The starting design was a nanobody modelled against a response regulator from Chloroflexota, with all three of its binding loops on the target. Every structure and outcome described here was computed, and none was measured.

Target sequence: MPNILIAEDEPDLRDFLREELVEAGFTVTAVNNGADAVVAATENQIDLFLLDMLMPGLDGIQTIKVLRKIMPQTPIIGLTGYVGRGYMAEAANYNVTCLSKPIKIDDLVAEIKREL

Starting nanobody: DVQLVESGGGLVQPGGSLRLSCAASGFTSRTFYEGWFRQAPGKEREFIGAISVRGGNTYYADSEQGRFTISRDNSKNTLYLQMNSLRPEDTAVYYCAKTDRVTKDYDDPSVYQYWGQGTLVTVSS

Computed backbone of the complex, before any changes:
């Protein structure tokens, strides 16, 4: 089963994403910040990163920069809200697709499957 | 199919209390937020509060100042809004709503996919 790492600081959304991805047939490593995403990447087999672009501490771009150095071939999907348009352009420089929230969970699952 | 049906609306005097119910049918466990909104004549739909279905966390508009309480009965798949200390400005059609969208914007009506028909609450002497 592919192992998806979720980095999302909002606990309700993080729990929802984890449960929906497990229901869709994935295993999930869930963290609440970018630093823990980087640590988990060195300690676990991660097949795809799902990153909220707006996180305290290491934000999504900073996290992408590190992940591209340590796991250059692993797909990364960014999730960004309405105010995160600058993140889309910057993430594209690292070949990372960002999806705009709000997004239907079925559409997110389909994009994850497409990237794997 | 998916249905939301509000009930419990009616006429109540200022300072009174009312409990609204929202019965849901046809939904799966994919619902993320469930919310209450209201719309007074000539005004936009206004956020009252929301509950995360799995976490049970509640969120309220600042304007409610602790007068309203959201709860769920999971066995009946029913959402409740307890309204206390009602005022004439609370007169509106009250709607329940549900979303399965990935969002932090629980207070934005545009993120909600499913809406009930509404129940009228009138607060008047």
């Amino acid at each position: 089963m592919p192992n998806i790492l979720i980095a999302e600081d909002e606990p309700d959304l993080r729990d929802f994403l984890r449960e929906e991805l497990v229901e869709a047939g994935f295993t999930v490593t869930a963290v609440n910040n970018g630093a823990d995403a980087v640590v988990a990447a060195t300690e676990n087999q991660i097949d795809l990163f799902l990153l909220d672009m707006l996180m305290p501490g290491l934000d999504g771009i900073q996290t992408i920069k590190v992940l591209r150095k340590i796991m250059p071939q692993t797909p990364i999907i960014g999730l960004t809200g309405y105010v995160g348009r600058g993140y889309m352009a910057e993430a594209a420089n690292y070949n990372v697709t960002c999806l705009s929230k709000p997004i239907k969970i079925d559409d997110l699952v389909a994009e994850i499957k497409r990237e794997l | 199919d998916v249905q939301l049906v509000e009930s419990g609306g009616g006429l109540v005097q200022p300072g009174g209390s009312l409990r609204l119910s929202c019965a849901a049918s046809g939904f799966t466990s994919r619902t993320f937020y469930e919310g209450w909104f209201r719309q007074a004549p000539g005004k936009e739909r206004e956020f009252i509060g929301a509950i995360s279905v799995r976490g049970g966390n509640t969120y309220y508009a600042d304007s409610e100042q602790g007068r309203f309480t959201i709860s769920r009965d999971n066995s009946k798949n029913t959402l409740y809004l307890q309204m206390n200390s009602l005022r004439p400005e609370d007169t509106a059609v009250y709607y329940c709503a549900k979303t399965d969208r990935v969002t932090k914007d629980y207070d934005d009506p545009s993120v909600y996919q499913y809406w009930g028909q509404g129940t009228l609450v009138t607060v008047s002497s």

Residues are numbered sequentially along each chain, not by an antibody scheme. In the binder's CDR1, R30 formed a salt bridge with target E20, while F32 lay against target D12, L13 and F16. In CDR2, S52, N57 and Y59 all hydrogen-bonded to target D12, and R54 paired with target E19.

In CDR3, R101 rested along target P102, I103 and K104. Binder V102 nestled among target L13, L17, K101, I103 and I105, making a backbone hydrogen bond with I103. Both chains have a lysine at position 104, and the binder's formed salt bridges with target E8, D9 and D52.

The first design changed G to R at position 55 in CDR2, where the glycine had only grazed target D12. The modelled interaction got stronger, and this became the running best. The arginine lay against target P11, D12 and D15 and formed salt bridges with both aspartates. A long, positive side chain probably suited this acidic stretch of helix, to which glycine could offer little.

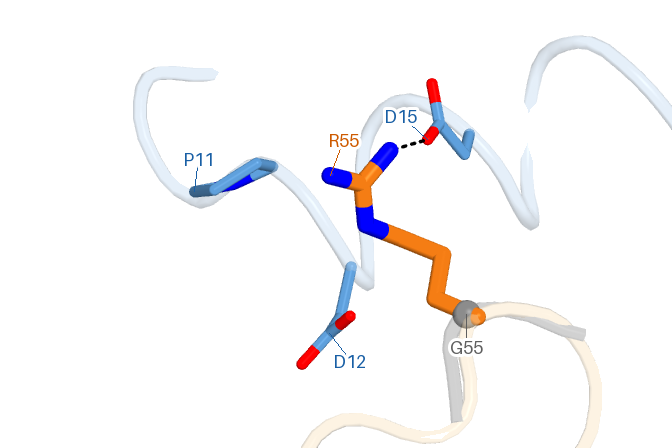
G to R at binder position 55 beside target P11, D12 and D15, with the old side chain in gray, the new one in orange and target residues in blue. Only one of the repeated predictions is pictured each time, with dashes for its possible hydrogen bonds; a bond that most other predictions lack is treated as absent in the text.

Next came R to T at position 55, replacing the arginine that bridged target D12 and D15. This substitution was computed to be unfavorable. Threonine touched D12 and hydrogen-bonded to it, but both salt bridges were gone, as was binder S52's hydrogen bond to D12. A short, neutral side chain apparently could not match arginine's reach and charge.

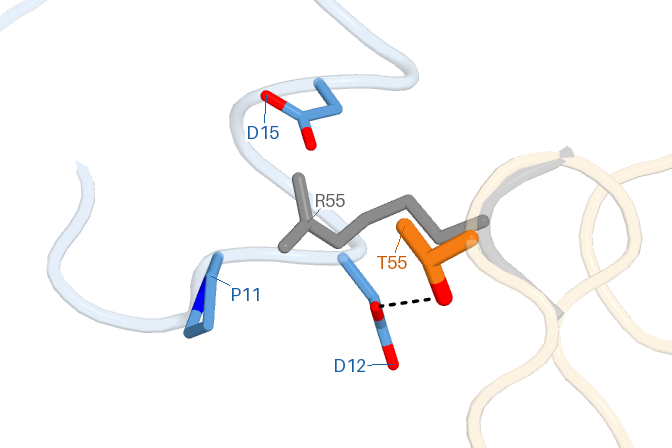
R to T at binder position 55, with target P11, D12 and D15.

In CDR3, D to S at position 100 altered a residue that only brushed target F16 and I105. The modelled interaction stayed about the same, and the running best kept its aspartate. Serine brushed the same two residues, suggesting that this side chain contributed little in that setting.

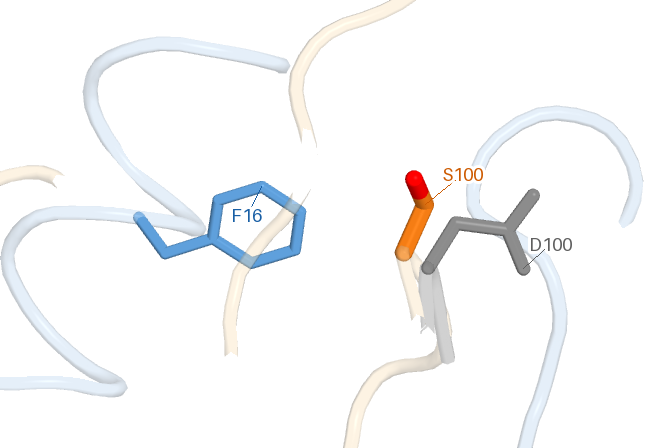
D to S at binder position 100, with target F16.

Another design put R to N at position 55, again exchanging the side chain that lay across target P11, D12 and D15. The modelled interaction got much weaker, and the nanobody could not be placed reliably on the target. Losing the salt bridges probably mattered, although the contacts do not explain why asparagine fared worse than threonine.

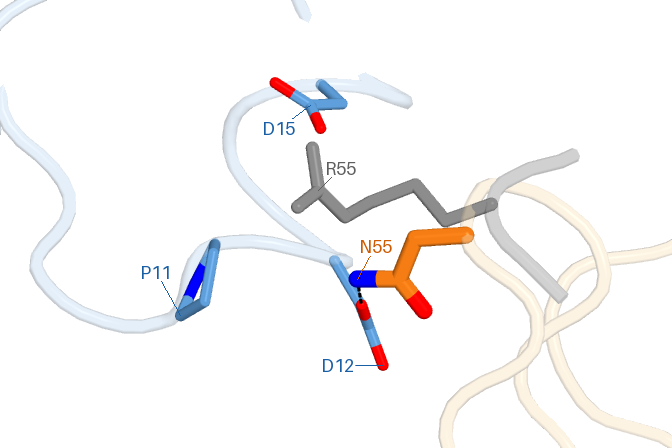
R to N at binder position 55, with target P11, D12 and D15.

In CDR1, R to L at position 30 replaced an arginine that, in the running best, paired with target E20 and D106. The change was computed to be strongly unfavorable. No dependable arrangement of the complex emerged, but a plausible reading is that a hydrophobic leucine gave those carboxylates no polar partner.

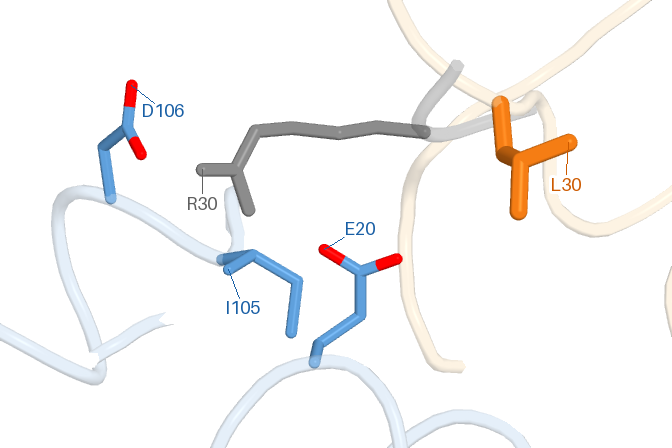
R to L at binder position 30, overlaid on the earlier design's pose, with target E20, I105 and D106.

R to A at position 30 trimmed that same partner of target E20 and D106 to a methyl group. Here too the modelled interaction became far weaker, and the nanobody's placement was uncertain. With both a small and a large nonpolar residue faring badly, lost polar contact seemed a likelier cause than crowding.

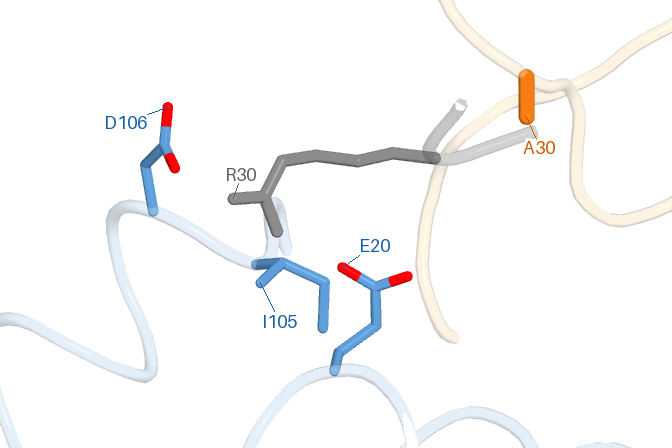
R to A at binder position 30, with target E20, I105 and D106.

The substitution Q to D at position 113 changed a CDR3 residue that had no consistent contact with the target. It was computed to be strongly favorable, and D113 joined R55 in the running best. The aspartate formed a salt bridge with target K104. Elsewhere, binder D100 gained a backbone hydrogen bond with target I105, binder V111 met target P102, and binder Y33 hydrogen-bonded to target D12. The new charge pair may have seated CDR3 more snugly, with benefits beyond the substituted residue.

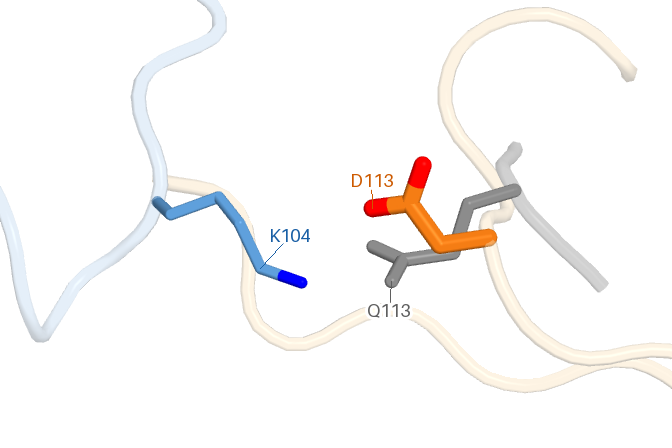
Q to D at binder position 113, with target K104.

Back in CDR2, Y to H at position 59 exchanged a tyrosine that hydrogen-bonded to target D12. The computed effect was essentially neutral, so tyrosine stayed. Histidine also hydrogen-bonded to D12, and binder Y33 and N57 settled against that residue. Either polar ring seemed able to do the job.

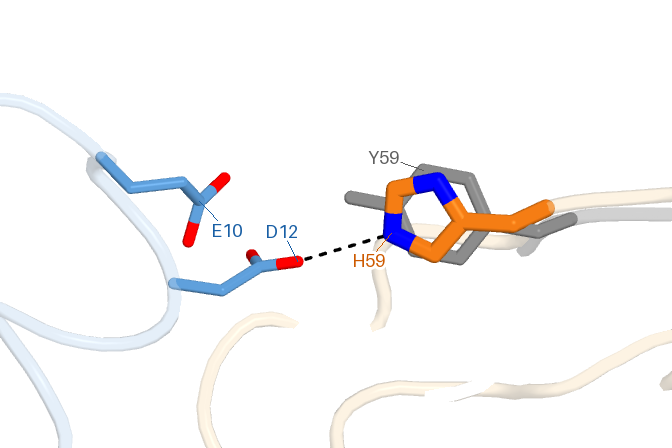
Y to H at binder position 59, with target E10 and D12.

One design combined Y to S at position 33, Y to L at position 59 and D to Y at position 113. Both tyrosines had hydrogen-bonded to target D12, and the aspartate had paired with target K104. Together the substitutions made the modelled interaction much weaker, leaving no trustworthy structure to inspect. Removing polar contacts from two parts of the interface was a likely cause, but the individual effects could not be separated.

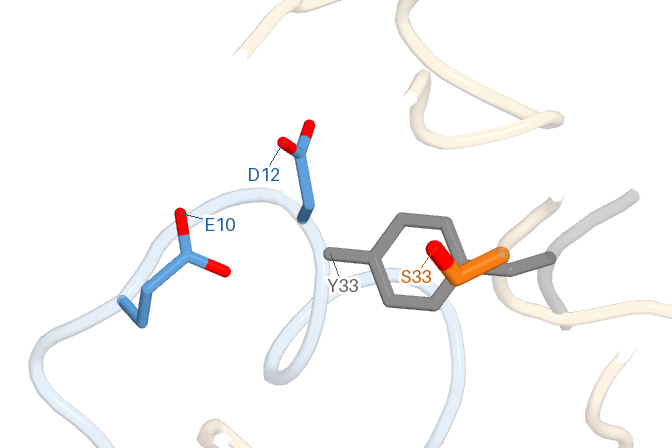
Y to S at binder position 33, with target E10 and D12.

The next combination was F to Y at position 32, R to G at position 55 and D to N at position 100. The phenylalanine had rested on target D12, L13 and F16, and the arginine had bridged target D12 and D15. The aspartate by now had a salt bridge with target K104 as well as its backbone bond to I105. This set was computed to be highly unfavorable.

Binder Y32 kept the ring's contacts and added a hydrogen bond to the backbone of target L13. However, G55 scarcely reached target D12, and N100 touched target I105 without the backbone bond or the salt bridge. Glycine at 55 had already proved less favorable than arginine, and losing the charge at 100 may have added to the cost.

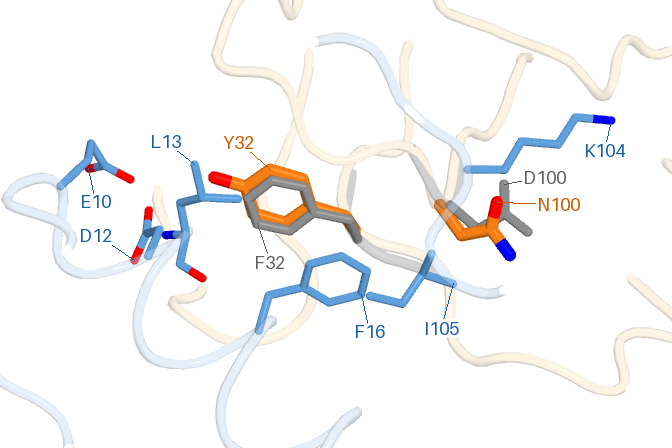
F to Y at binder position 32 and D to N at position 100, with target D12, L13, F16, K104 and I105.

N to D at position 57, V to I at position 102 and D to S at position 113 were then tried together. The asparagine had hydrogen-bonded to target D12, the valine had occupied the hydrophobic patch around target L13, L17 and I103, and the aspartate had paired with target K104. The modelled interaction weakened sharply, and no reliable binding geometry was found. Repulsion from D12, crowding by the larger isoleucine and the missing charge pair were all possible causes.

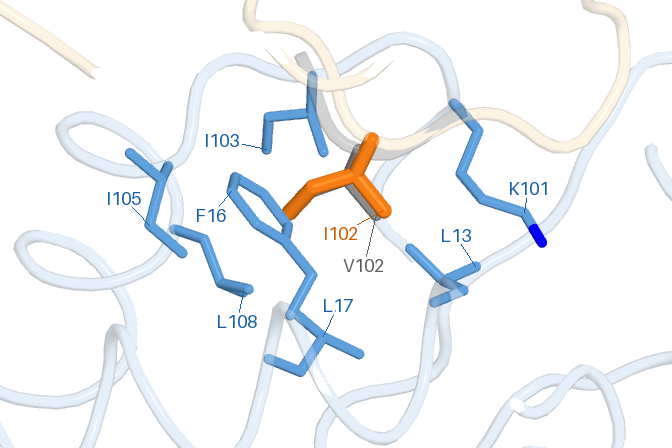
V to I at binder position 102, with target L13, F16, L17, K101, I103, I105 and L108.

Within CDR1, a design made the substitutions S to D at position 29, R to S at position 30 and F to L at position 32. Binder S29 had no lasting target contact, R30 lay against target E20 while pairing with D106, and F32 covered target D12, L13 and F16. The modelled interaction got stronger, and all three were carried into the running best.

Binder D29 only skimmed target E20, S30 hydrogen-bonded to it, and L32 kept the same neighbors as phenylalanine. Binder Y33 and Y59 also closed against target D12, and R54 against target F16. Serine may have preserved a polar link that leucine and alanine could not make at position 30, though the accompanying changes might also have compensated for the lost arginine. No single substitution could be given the credit.

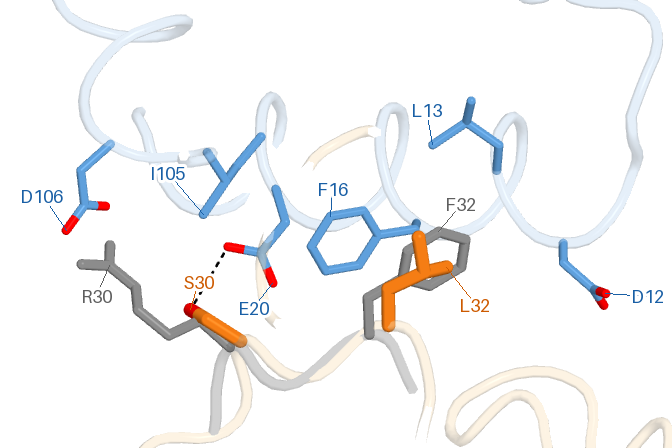
F to L at binder position 32 and R to S at position 30, with target D12, L13, F16, E20, I105 and D106.

D to L at position 100 replaced the aspartate that paired with target K104 and shared a backbone hydrogen bond with target I105. The result was computed to be very unfavorable. Leucine made only glancing contact with target F16 and I105. Target K104 also lost its bonds to binder D113 and Y114 and ended up near the positive charge of binder R101. Serine had been tolerated here before D113 arrived, so the aspartate seemed to have become important as part of a network around that lysine.

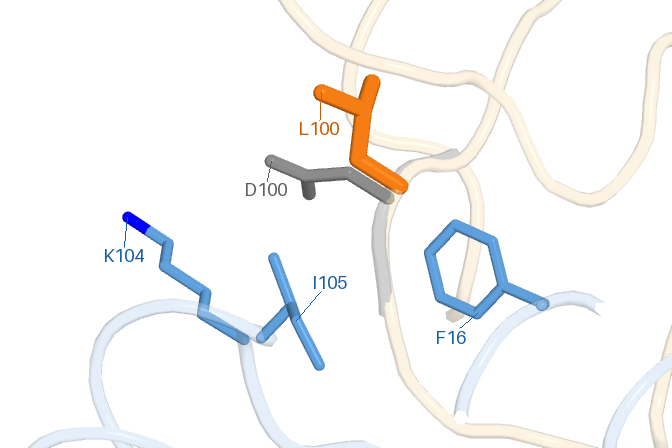
D to L at binder position 100, with target F16, K104 and I105.

A design spanning all three loops carried L to Y at position 32, Y to N at position 59 and V to T at position 102. The leucine had touched target D12, L13 and F16, the tyrosine had hydrogen-bonded to D12, and the valine had sat in the target's hydrophobic patch. The modelled interaction got far weaker, with no convincing placement of the nanobody. Burying threonine's hydroxyl among nonpolar residues could have been costly, as could shortening the side chain at 59, but neither was tested alone.

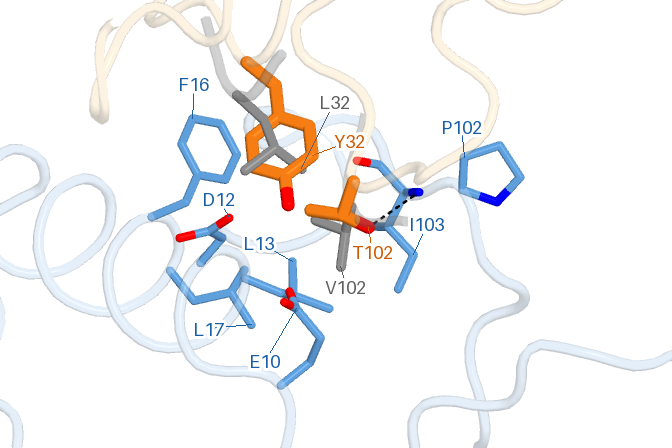
V to T at binder position 102 and L to Y at position 32, with target D12, L13, F16, L17, P102 and I103.

D to E at position 100 added one methylene to the residue that engaged target K104 and the backbone of I105. The substitution was computed to be unfavorable. Glutamate only lightly touched target F16, K104 and I105, and binder D113 and Y114 again lost their bonds to the lysine. Since the charge was unchanged, this network probably depended on side-chain length as well.

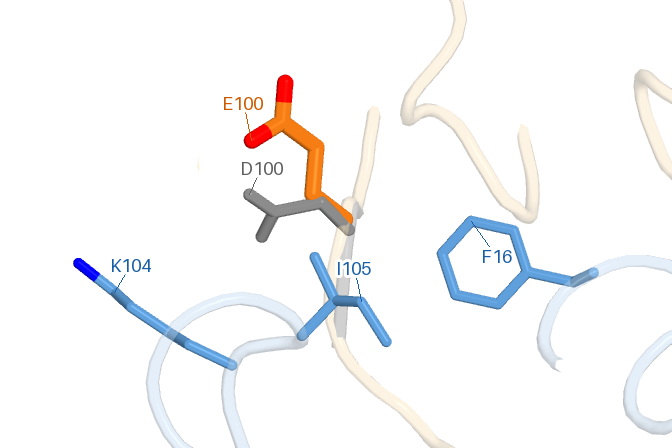
D to E at binder position 100, with target F16, K104 and I105.

The best design overall differed from the start by carrying D29, S30, L32, R55 and D113. Its modelled interaction was much stronger than that of the starting design, and its interface was predicted with confidence.

Final nanobody: DVQLVESGGGLVQPGGSLRLSCAASGFTDSTLYEGWFRQAPGKEREFIGAISVRRGNTYYADSEQGRFTISRDNSKNTLYLQMNSLRPEDTAVYYCAKTDRVTKDYDDPSVYDYWGQGTLVTVSS

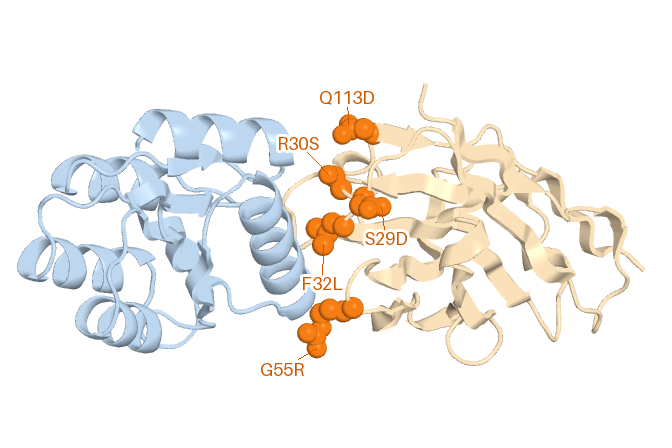
The whole final complex, with the target in pale blue, the binder in pale orange and the side chains that differ from the start as orange spheres.

Against this target, the predictions favor a binder that meets the acidic helix with positive charges and hydrogen bonds. That means arginine at 55 for target D12 and D15, with polar side chains at binder positions 33, 52, 57 and 59 around D12, and either tyrosine or histidine at 59. They also favor a polar partner for target E20 at position 30 and a hydrophobic residue at 32 against target L13 and F16. In CDR3, the favored designs kept valine at 102 in the hydrophobic patch and lysine at 104 against target E8, D9 and D52, though neither was varied alone. Aspartates at 100 and 113, joined by Y114, held the target's K104.

The changes to avoid, by the same predictions, are a shorter, neutral residue at 55, a nonpolar one at 30, and a longer or hydrophobic replacement for D100 once D113 is in place.